# Fitting a minibinder to an RNA polymerase sigma factor

How can a small protein cover a surface where greasy side chains lie among charged ones? This site, on an RNA polymerase sigma factor from Alphaproteobacteria, is mostly helical and mixes valine, isoleucine and leucine with arginines and acidic residues. A binder has to shield the nonpolar parts from water while leaving the polar groups solvated or paired.

The target sequence is: MSLFEERFRRCQNRLMGYAVVLSRDREMARDLVHDCVARALDAPALPGSEQAFRAWLFTTLRNLWIDRVRGDRHRAALAESLVVISAQASVPVSLESALVNAFAVRQAFERLAHDHRDVLALVDISGFSYEETAQVLDIPAGTVMSRVSRARQAQAALLSEETGRPQAKKEENKRR

The starting binder, 64 residues long, is: MTEEQIEKLLYELKKFDPAAYEKYESFSDEEKEIFKRGGTLYYSVIFAAGENGDDELIDLILSL

Predicted structure:
Amino acid sequence: MSLFEERFRRCQNRLMGYAVVLSRDREMARDLVHDCVARALDAPALPGSEQAFRAWLFTTLRNLWIDRVRGDRHRAALAESLVVISAQASVPVSLESALVNAFAVRQAFERLAHDHRDVLALVDISGFSYEETAQVLDIPAGTVMSRVSRARQAQAALLSEETGRPQAKKEENKRR
Amino acid sequence: MTEEQIEKLLYELKKFDPAAYEKYESFSDEEKEIFKRGGTLYYSVIFAAGENGDDELIDLILSL
Repeated sequence: MSLFEERFRRCQNRLMGYAVVLSRDREMARDLVHDCVARALDAPALPGSEQAFRAWLFTTLRNLWIDRVRGDRHRAALAESLVVISAQASVPVSLESALVNAFAVRQAFERLAHDHRDVLALVDISGFSYEETAQVLDIPAGTVMSRVSRARQAQAALLSEETGRPQAKKEENKRR
Repeated sequence: MTEEQIEKLLYELKKFDPAAYEKYESFSDEEKEIFKRGGTLYYSVIFAAGENGDDELIDLILSL
């Protein structure tokens, strides 16, 4: 077994976990991991450190997912059968996305802004350091730290909306 | 989510990722509530199930 294969095996499980978090579809997640392996095998050289290798894999998988979503929209626009299937679900694409999130997860996390969700998915869910997250998202590490803080605050605020009650003492009704 | 669902997710988290469960146990009460009800627990269990190749658990959690 090559060094690349050993390194990939050590990351493959975390990569699959991340892929399921992104796609919320077990079959798509496996396809993304498979495509990520293909990209890695085509790479001319392995990253020098295990941290850099892991960041490269997660970056690559995230980019494949973004491209897949963009490609699906483009193919749906060109391929009538895909558009018809979406229309036959009798849910507009934007409403369909919101309804899927509501049925699968009735969580504040799903209602977060994209950049907030991205940093929490890597840091709080996938266990990445701020520096690893900075590499995956191509942003400064200080930005990761402040964005995580704001994302957690937004998560808390959205959670308060979902309960329909103020988070303060029960006897206070000033909020409505 | 119901309290029963949250307890189930916490049980799975402790089983699959004891270190993450210990970190959760160290949270303040407010942080625990955000973790349990704000989506982090749900996706942490999905991440762990994906990590472990537990297709049955993945499908179960996605159905909640």

All structures and binding changes here are computed rather than measured, and reflect how a structure prediction model rates each candidate's interface. Every mutation is in the binder, and each candidate is compared with the reference, meaning the best design so far. Mutations carry forward only when their candidate becomes the reference.

## 1. Arg37 and Phe47

Are lysine in place of Arg37 and isoleucine in place of Phe47 predicted to strengthen or weaken binding? They are predicted to weaken it greatly.

Phe47, in binder helix 4, lies against target Arg14, Gly17, Tyr18, Val21, Ile125 and Ser126. The smaller isoleucine reaches only Arg14 and Ile125 of these, and the binder shifts, shedding contacts elsewhere. Lys37, in helix 3, still meets target Leu159 as arginine does, so the missing ring is the likelier cause, though the mutations are not separated.

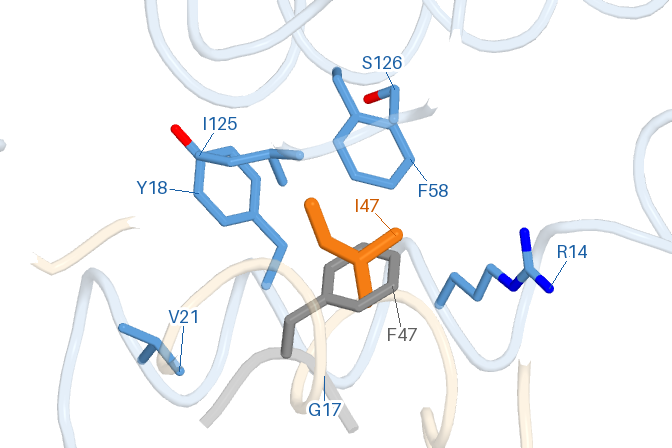
Isoleucine (orange) in place of Phe47 (gray), with target residues in blue, including Arg14, Tyr18 and Ile125. These views use one predicted model apiece and draw its polar contacts as dashes; the description keeps to bonds found in a majority of the models.

## 2. Met1 and Phe47

Is it true that phenylalanine in place of Met1, with leucine in place of Phe47, leaves binding about equal to the reference's? No, predicted binding is far worse.

Met1, at the binder's tip, only grazes target Gln107, whereas Phe47 covers a broad patch. Leucine is hydrophobic but lacks the flat aromatic face, which may matter here. The candidate cannot be placed reliably on the target, and neither mutation can be blamed alone.

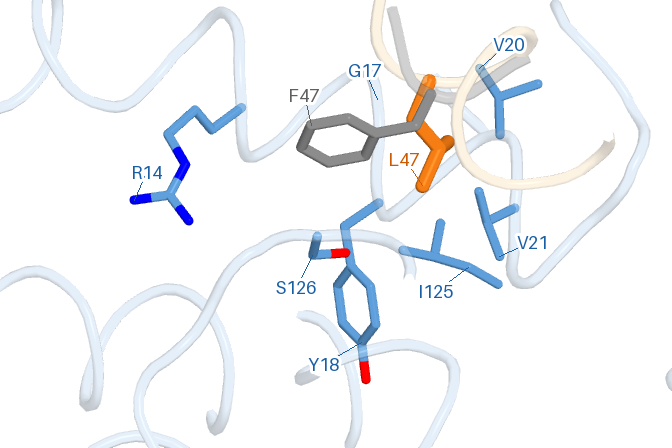
Leucine in place of Phe47, laid onto the reference pose near target Gly17, Tyr18 and Val21.

## 3. Phe47

Does tryptophan in place of Phe47 loosen or tighten the binder's grip? It loosens the predicted grip severely.

Tryptophan touches the same target residues as phenylalanine, so the contacts do not explain the loss. Its larger ring system may fit less comfortably over target Gly17. Being aromatic is evidently not enough.

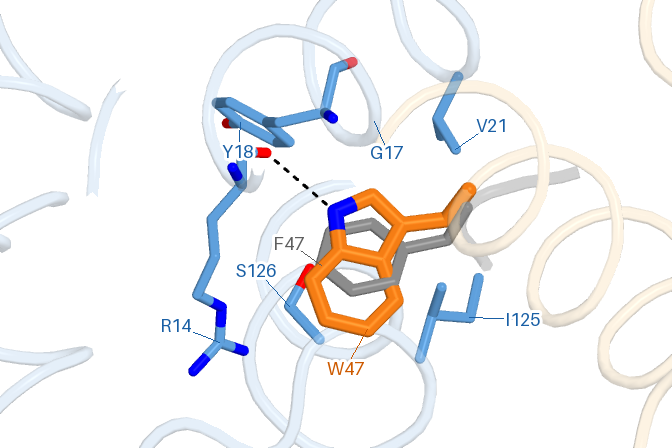
Tryptophan in place of Phe47, beside target Gly17, Tyr18 and Ile125.

## 4. Gly39

Is threonine in place of Gly39 expected to strengthen or weaken binding? It is expected to weaken it sharply.

Gly39 links binder helices 3 and 4, and its backbone hydrogen-bonds to target Gln107. The candidate has no dependable bound structure. Glycine allows backbone angles that a branched residue resists, so threonine may distort this turn.

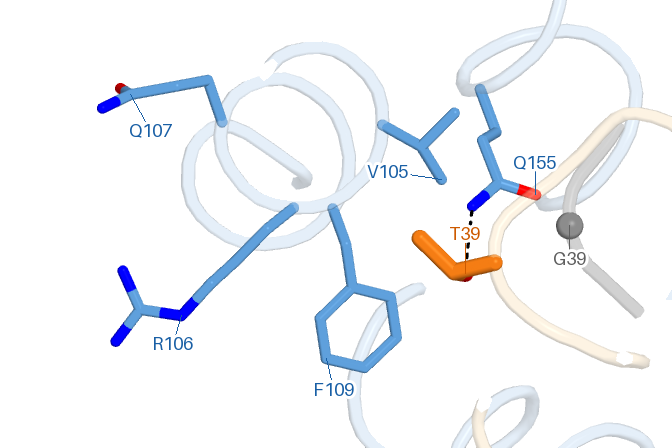
Threonine in place of Gly39, near target Val105, Gln107 and Phe109.

## 5. Asp55

With glutamate in place of Asp55, the candidate and the reference bind about equally: true or false? True, as predicted binding stays about the same.

From binder helix 5, either acid rests against target Arg26 and forms salt bridges with target Arg26 and Arg30. These flexible arginines seem to accommodate the extra methylene. The reference keeps Asp55.

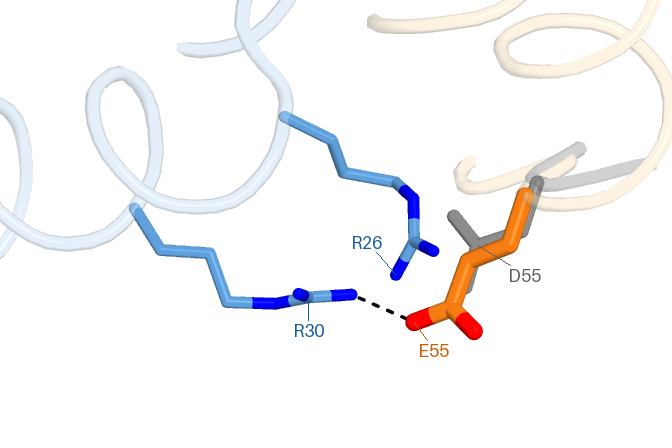
Glutamate in place of Asp55, with target Arg26 and Arg30.

## 6. Ile46 and Asp55

Do asparagines in place of Ile46 and Asp55 weaken or strengthen the grip? The modelled grip becomes much weaker.

In the reference, Ile46 in helix 4 covers target Val20, and Asp55 pairs with target Arg26 and Arg30. One mutation offers a polar amide to a greasy partner, and the other removes a complementary charge. Either could hurt, and no trustworthy pose distinguishes them.

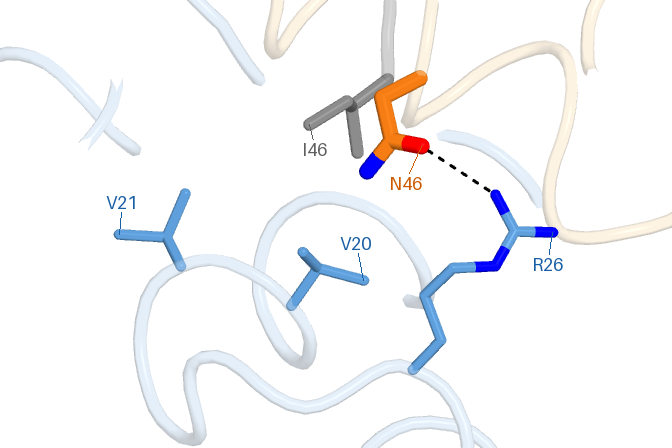
Asparagine in place of Ile46, near target Val20, Val21 and Arg26.

## 7. Arg37 and Thr40

Should lysine in place of Arg37, with methionine in place of Thr40, strengthen or weaken binding? The prediction is a large weakening.

Arg37 leans on target Leu159, while Thr40, at the start of binder helix 4, hydrogen-bonds to target Gln155. Lysine preserves the charge, but methionine adds length and lacks a hydroxyl. That makes position 40 the stronger suspect, though the candidate's placement is too uncertain to confirm it.

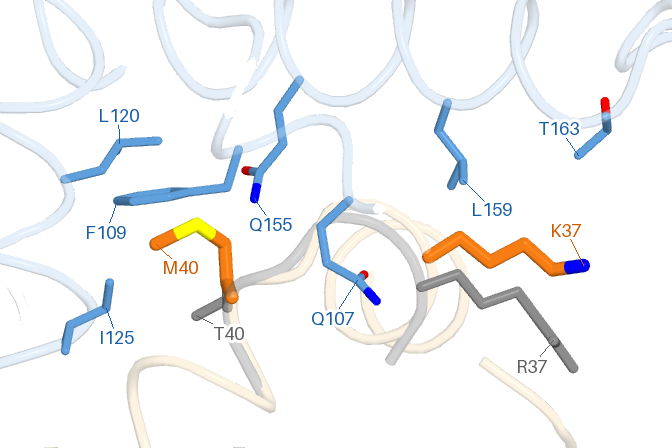
Methionine in place of Thr40 and lysine in place of Arg37, laid onto the reference pose near target Gln155 and Leu159.

## 8. Tyr43

Is it true that lysine in place of Tyr43 makes little difference to binding? No, computed binding is far poorer.

Tyr43, in binder helix 4, nestles among target Val21, Arg24, Phe109, Glu110 and Ile125, and hydrogen-bonds to that glutamate. Lysine could in principle pair with the acid, but no convincing complex emerges. A slender charged chain probably cannot replace the ring's packing.

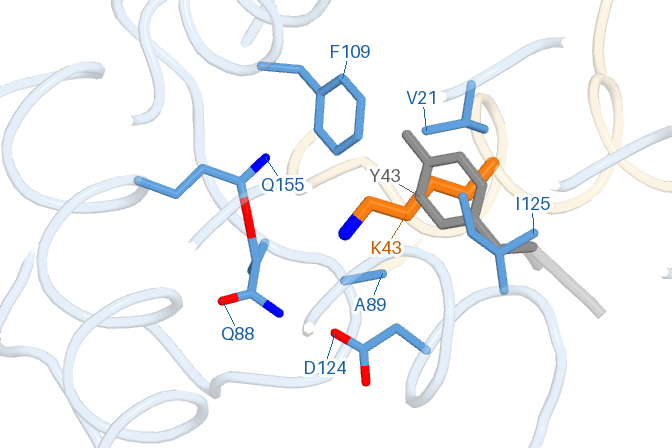
Lysine in place of Tyr43, with target Val21, Phe109 and Ile125.

## 9. Lys36 and Tyr42

Do alanine in place of Lys36 and leucine in place of Tyr42 loosen or tighten the grip? They loosen the predicted grip greatly.

Lys36, in binder helix 3, has no lasting target contact, while Tyr42 in helix 4 rests on target Val105. Losing the ring is a plausible cause, but the new pose is unresolved and an indirect effect of the alanine remains possible.

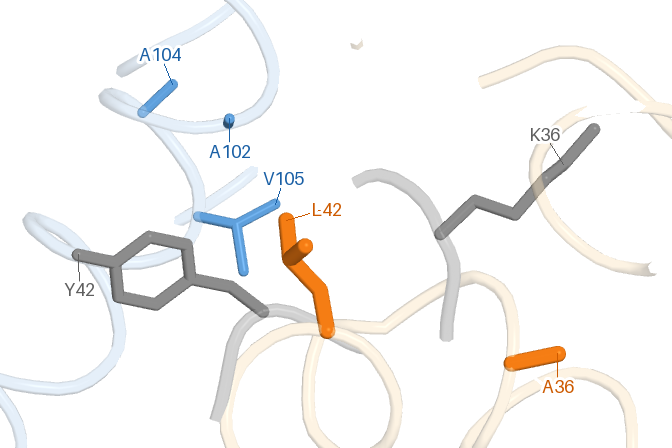
Leucine in place of Tyr42 and alanine in place of Lys36, with target Ala102, Ala104 and Val105.

## 10. Glu33 and Gly50

Are methionine in place of Glu33 and threonine in place of Gly50 predicted to strengthen or weaken binding? They are predicted to weaken it.

Binder position 33 only brushes target Leu159 either way. Gly50, in helix 4, skims target Asn13, Met16, Gly17 and Val20, and threonine presses on that methionine and glycine. Binder Tyr43 gains contact with target Arg106, but binder Glu51 loses target Arg14. The added bulk may hold the helices apart, though its effect is not isolated.

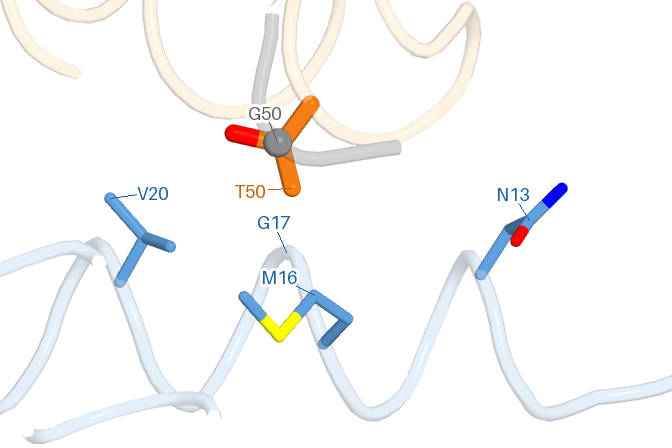
Threonine in place of Gly50, facing target Asn13, Met16, Gly17 and Val20.

## 11. Asp59

Proline in place of Asp59 leaves binding about the same: true or false? False, because modelled binding is much worse.

The salt bridge to target Arg26 disappears, and proline, lacking a backbone NH, may also disturb binder helix 5. The binder shifts, losing contacts from helix 4 to target Val20, Arg24 and Ser126. A new salt bridge from binder Asp17 to target Arg14, and packing of binder Ile34 against target Arg152, do not compensate.

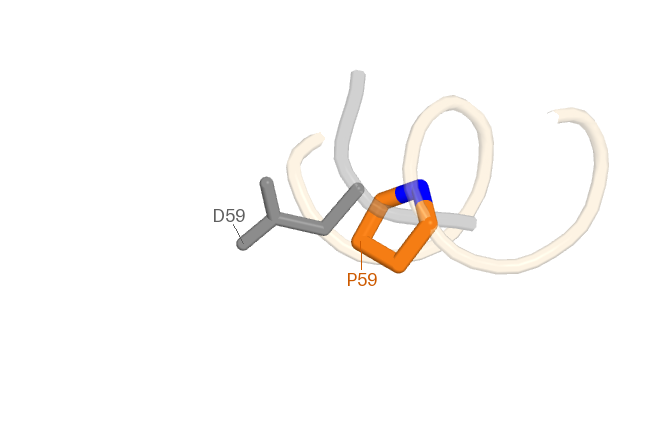
Proline in place of Asp59, with the old binder laid onto the new pose and no target residue close enough to draw.

## 12. Ile34

Does leucine in place of Ile34 weaken or strengthen the grip? It strengthens the predicted grip, and this candidate becomes the reference.

Either side chain, in binder helix 3, sits against target Gln155 and Ala156. The pose shifts, however: binder Gly39 gains a backbone-to-backbone hydrogen bond with target Val105, and binder Tyr42 touches and hydrogen-bonds to target Arg106. Moving the side chain's branch outward may let the binder settle more favorably.

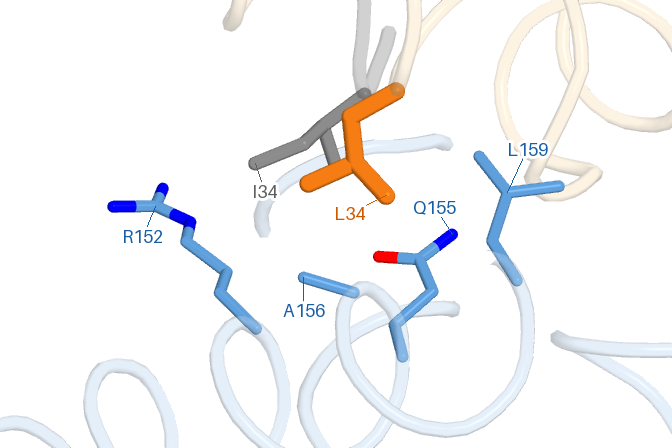
Leucine in place of Ile34, beside target Gln155, Ala156 and Leu159.

## 13. Gly38

Is methionine in place of Gly38 expected to strengthen or weaken binding? It is expected to weaken it drastically.

Gly38 ends binder helix 3, where its backbone hydrogen-bonds to target Gln155 and to the backbone of target Phe109. So close an approach probably leaves no room for a side chain, and the candidate finds no reliable docking position.

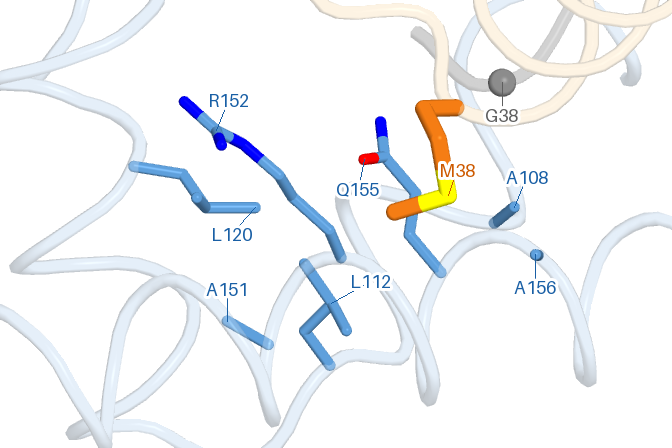
Methionine in place of Gly38, laid onto the reference pose among target Ala108, Leu112 and Gln155.

## 14. Asp59

Is it true that the candidate with tryptophan in place of Asp59 binds about as well as the reference? No, it is predicted to bind far worse.

Tryptophan cannot reproduce the salt bridge to target Arg26, and the bound arrangement becomes uncertain. Since proline also fares badly here, the missing negative charge is the simplest shared explanation.

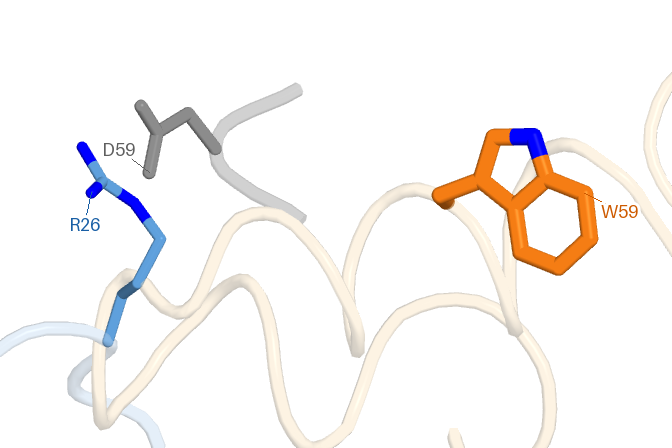
Tryptophan in place of Asp59, laid onto the reference pose beside target Arg26.

## 15. Thr40

Does phenylalanine in place of Thr40 loosen or tighten the grip? The computed grip is far looser.

Threonine's hydrogen bond to target Gln155 suits a small polar residue, and no credible pose is found with the ring. Like methionine in candidate 7, phenylalanine is large and nonpolar, so crowding, the lost hydroxyl or both may be responsible.

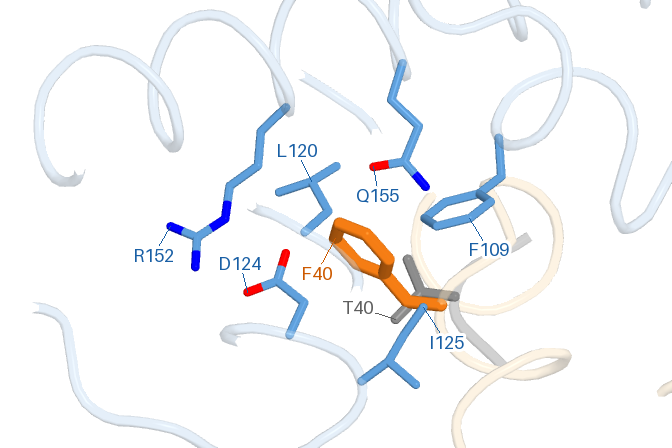
Phenylalanine in place of Thr40, laid onto the reference pose near target Phe109, Ile125 and Gln155.

## 16. Ile46

Is tyrosine in place of Ile46 predicted to strengthen or weaken binding? It is predicted to weaken it greatly.

In the current reference, Ile46 meets target Val20 and Val21. A long ring with a polar tip may be too much for this small nonpolar patch, although the candidate's own contacts cannot be read with confidence.

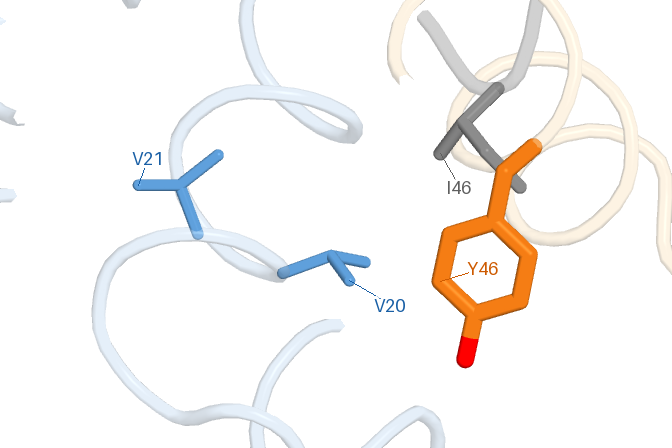
Tyrosine in place of Ile46, with target Val20 and Val21.

## 17. Ile46

With leucine in place of Ile46, binding stays about equal: true or false? False, because predicted binding improves, and Leu46 joins Leu34 in the reference.

Leucine keeps contact with target Val20 but leaves target Val21, while binder Tyr42 switches its hydrogen bond from target Arg106 to Arg24. These contacts do not clearly explain the gain. Leucine may simply offer a better shape at the same size and hydrophobicity.

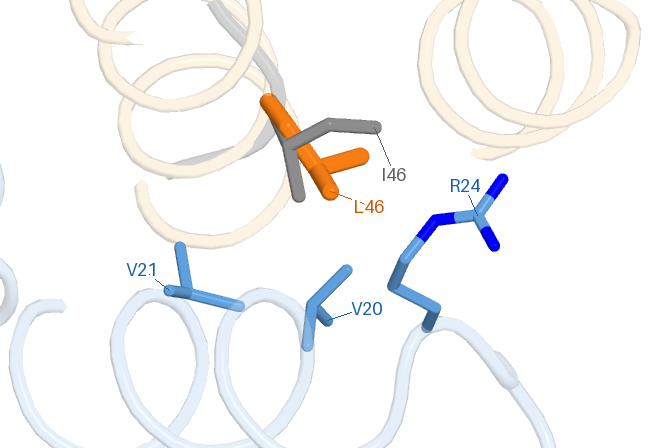
Leucine in place of Ile46, near target Val20, Val21 and Arg24.

## 18. Ala20 and Leu60

Do lysine in place of Ala20 and tryptophan in place of Leu60 weaken or strengthen the grip? They strengthen the modelled grip, and both are kept.

Ala20, in binder helix 2, has no persistent target contact, but lysine reaches out to hydrogen-bond with the backbone of target Asp124 and Ile125. Position 60, in helix 5, makes no stable contact either way. Binder Gly39 loses its bond to target Val105, and binder Tyr42 no longer rests on target Val105 or Arg106. An ammonium group suits backbone carbonyls, making lysine the likelier contributor, but it is not tested alone.

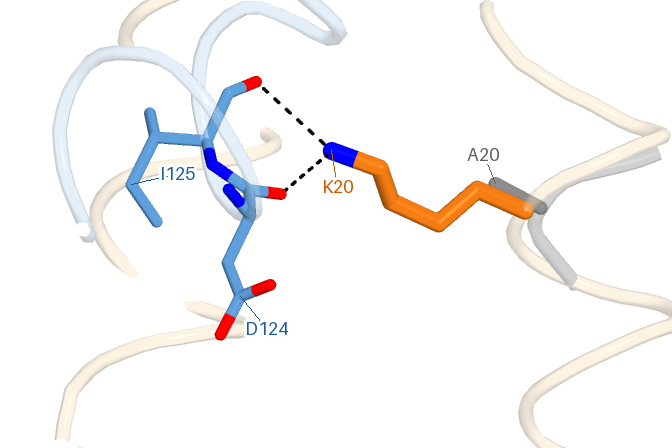
Lysine in place of Ala20, with target Asp124 and Ile125.

## What this target wants

Candidate 18 is the best overall, carrying Lys20, Leu34, Leu46 and Trp60. It is predicted to bind far better than the starting design, with a confidently modelled interface.

Its sequence is: MTEEQIEKLLYELKKFDPAKYEKYESFSDEEKELFKRGGTLYYSVLFAAGENGDDELIDWILSL

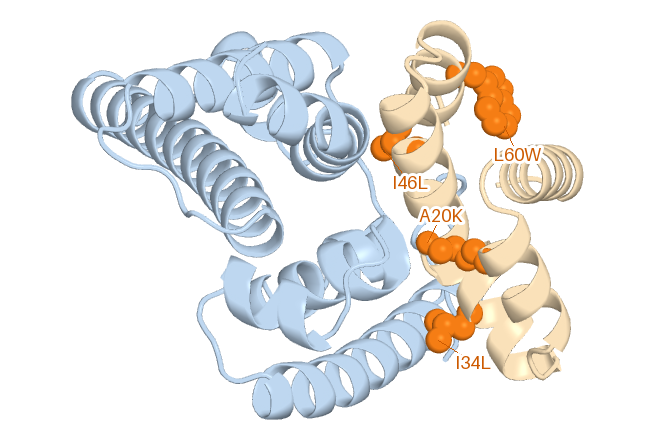
The whole final complex, with the target pale blue, the binder pale orange and side chains that differ from the start as orange spheres.

The predictions favor an interface centered on binder helix 4. Phenylalanine at 47 covers the patch around target Gly17 and Tyr18, tyrosine at 43 combines packing with a hydrogen bond to target Glu110, and small, polar threonine at 40 meets target Gln155. Leucine is preferred to isoleucine at 34 and 46, and glycines at 38 and 39 appear to let the backbone approach closely.

Acidic side chains suit target Arg26 and Arg30, with aspartate at binder position 59 and either aspartate or glutamate at 55. Support for binder Lys20, Tyr42 and Gly50 is less direct, since it comes from paired mutations.

The predictions argue against adding bulk at binder positions 38 to 40, replacing the rings at 43 and 47, putting a large or polar residue at 46, or removing the charge at 59.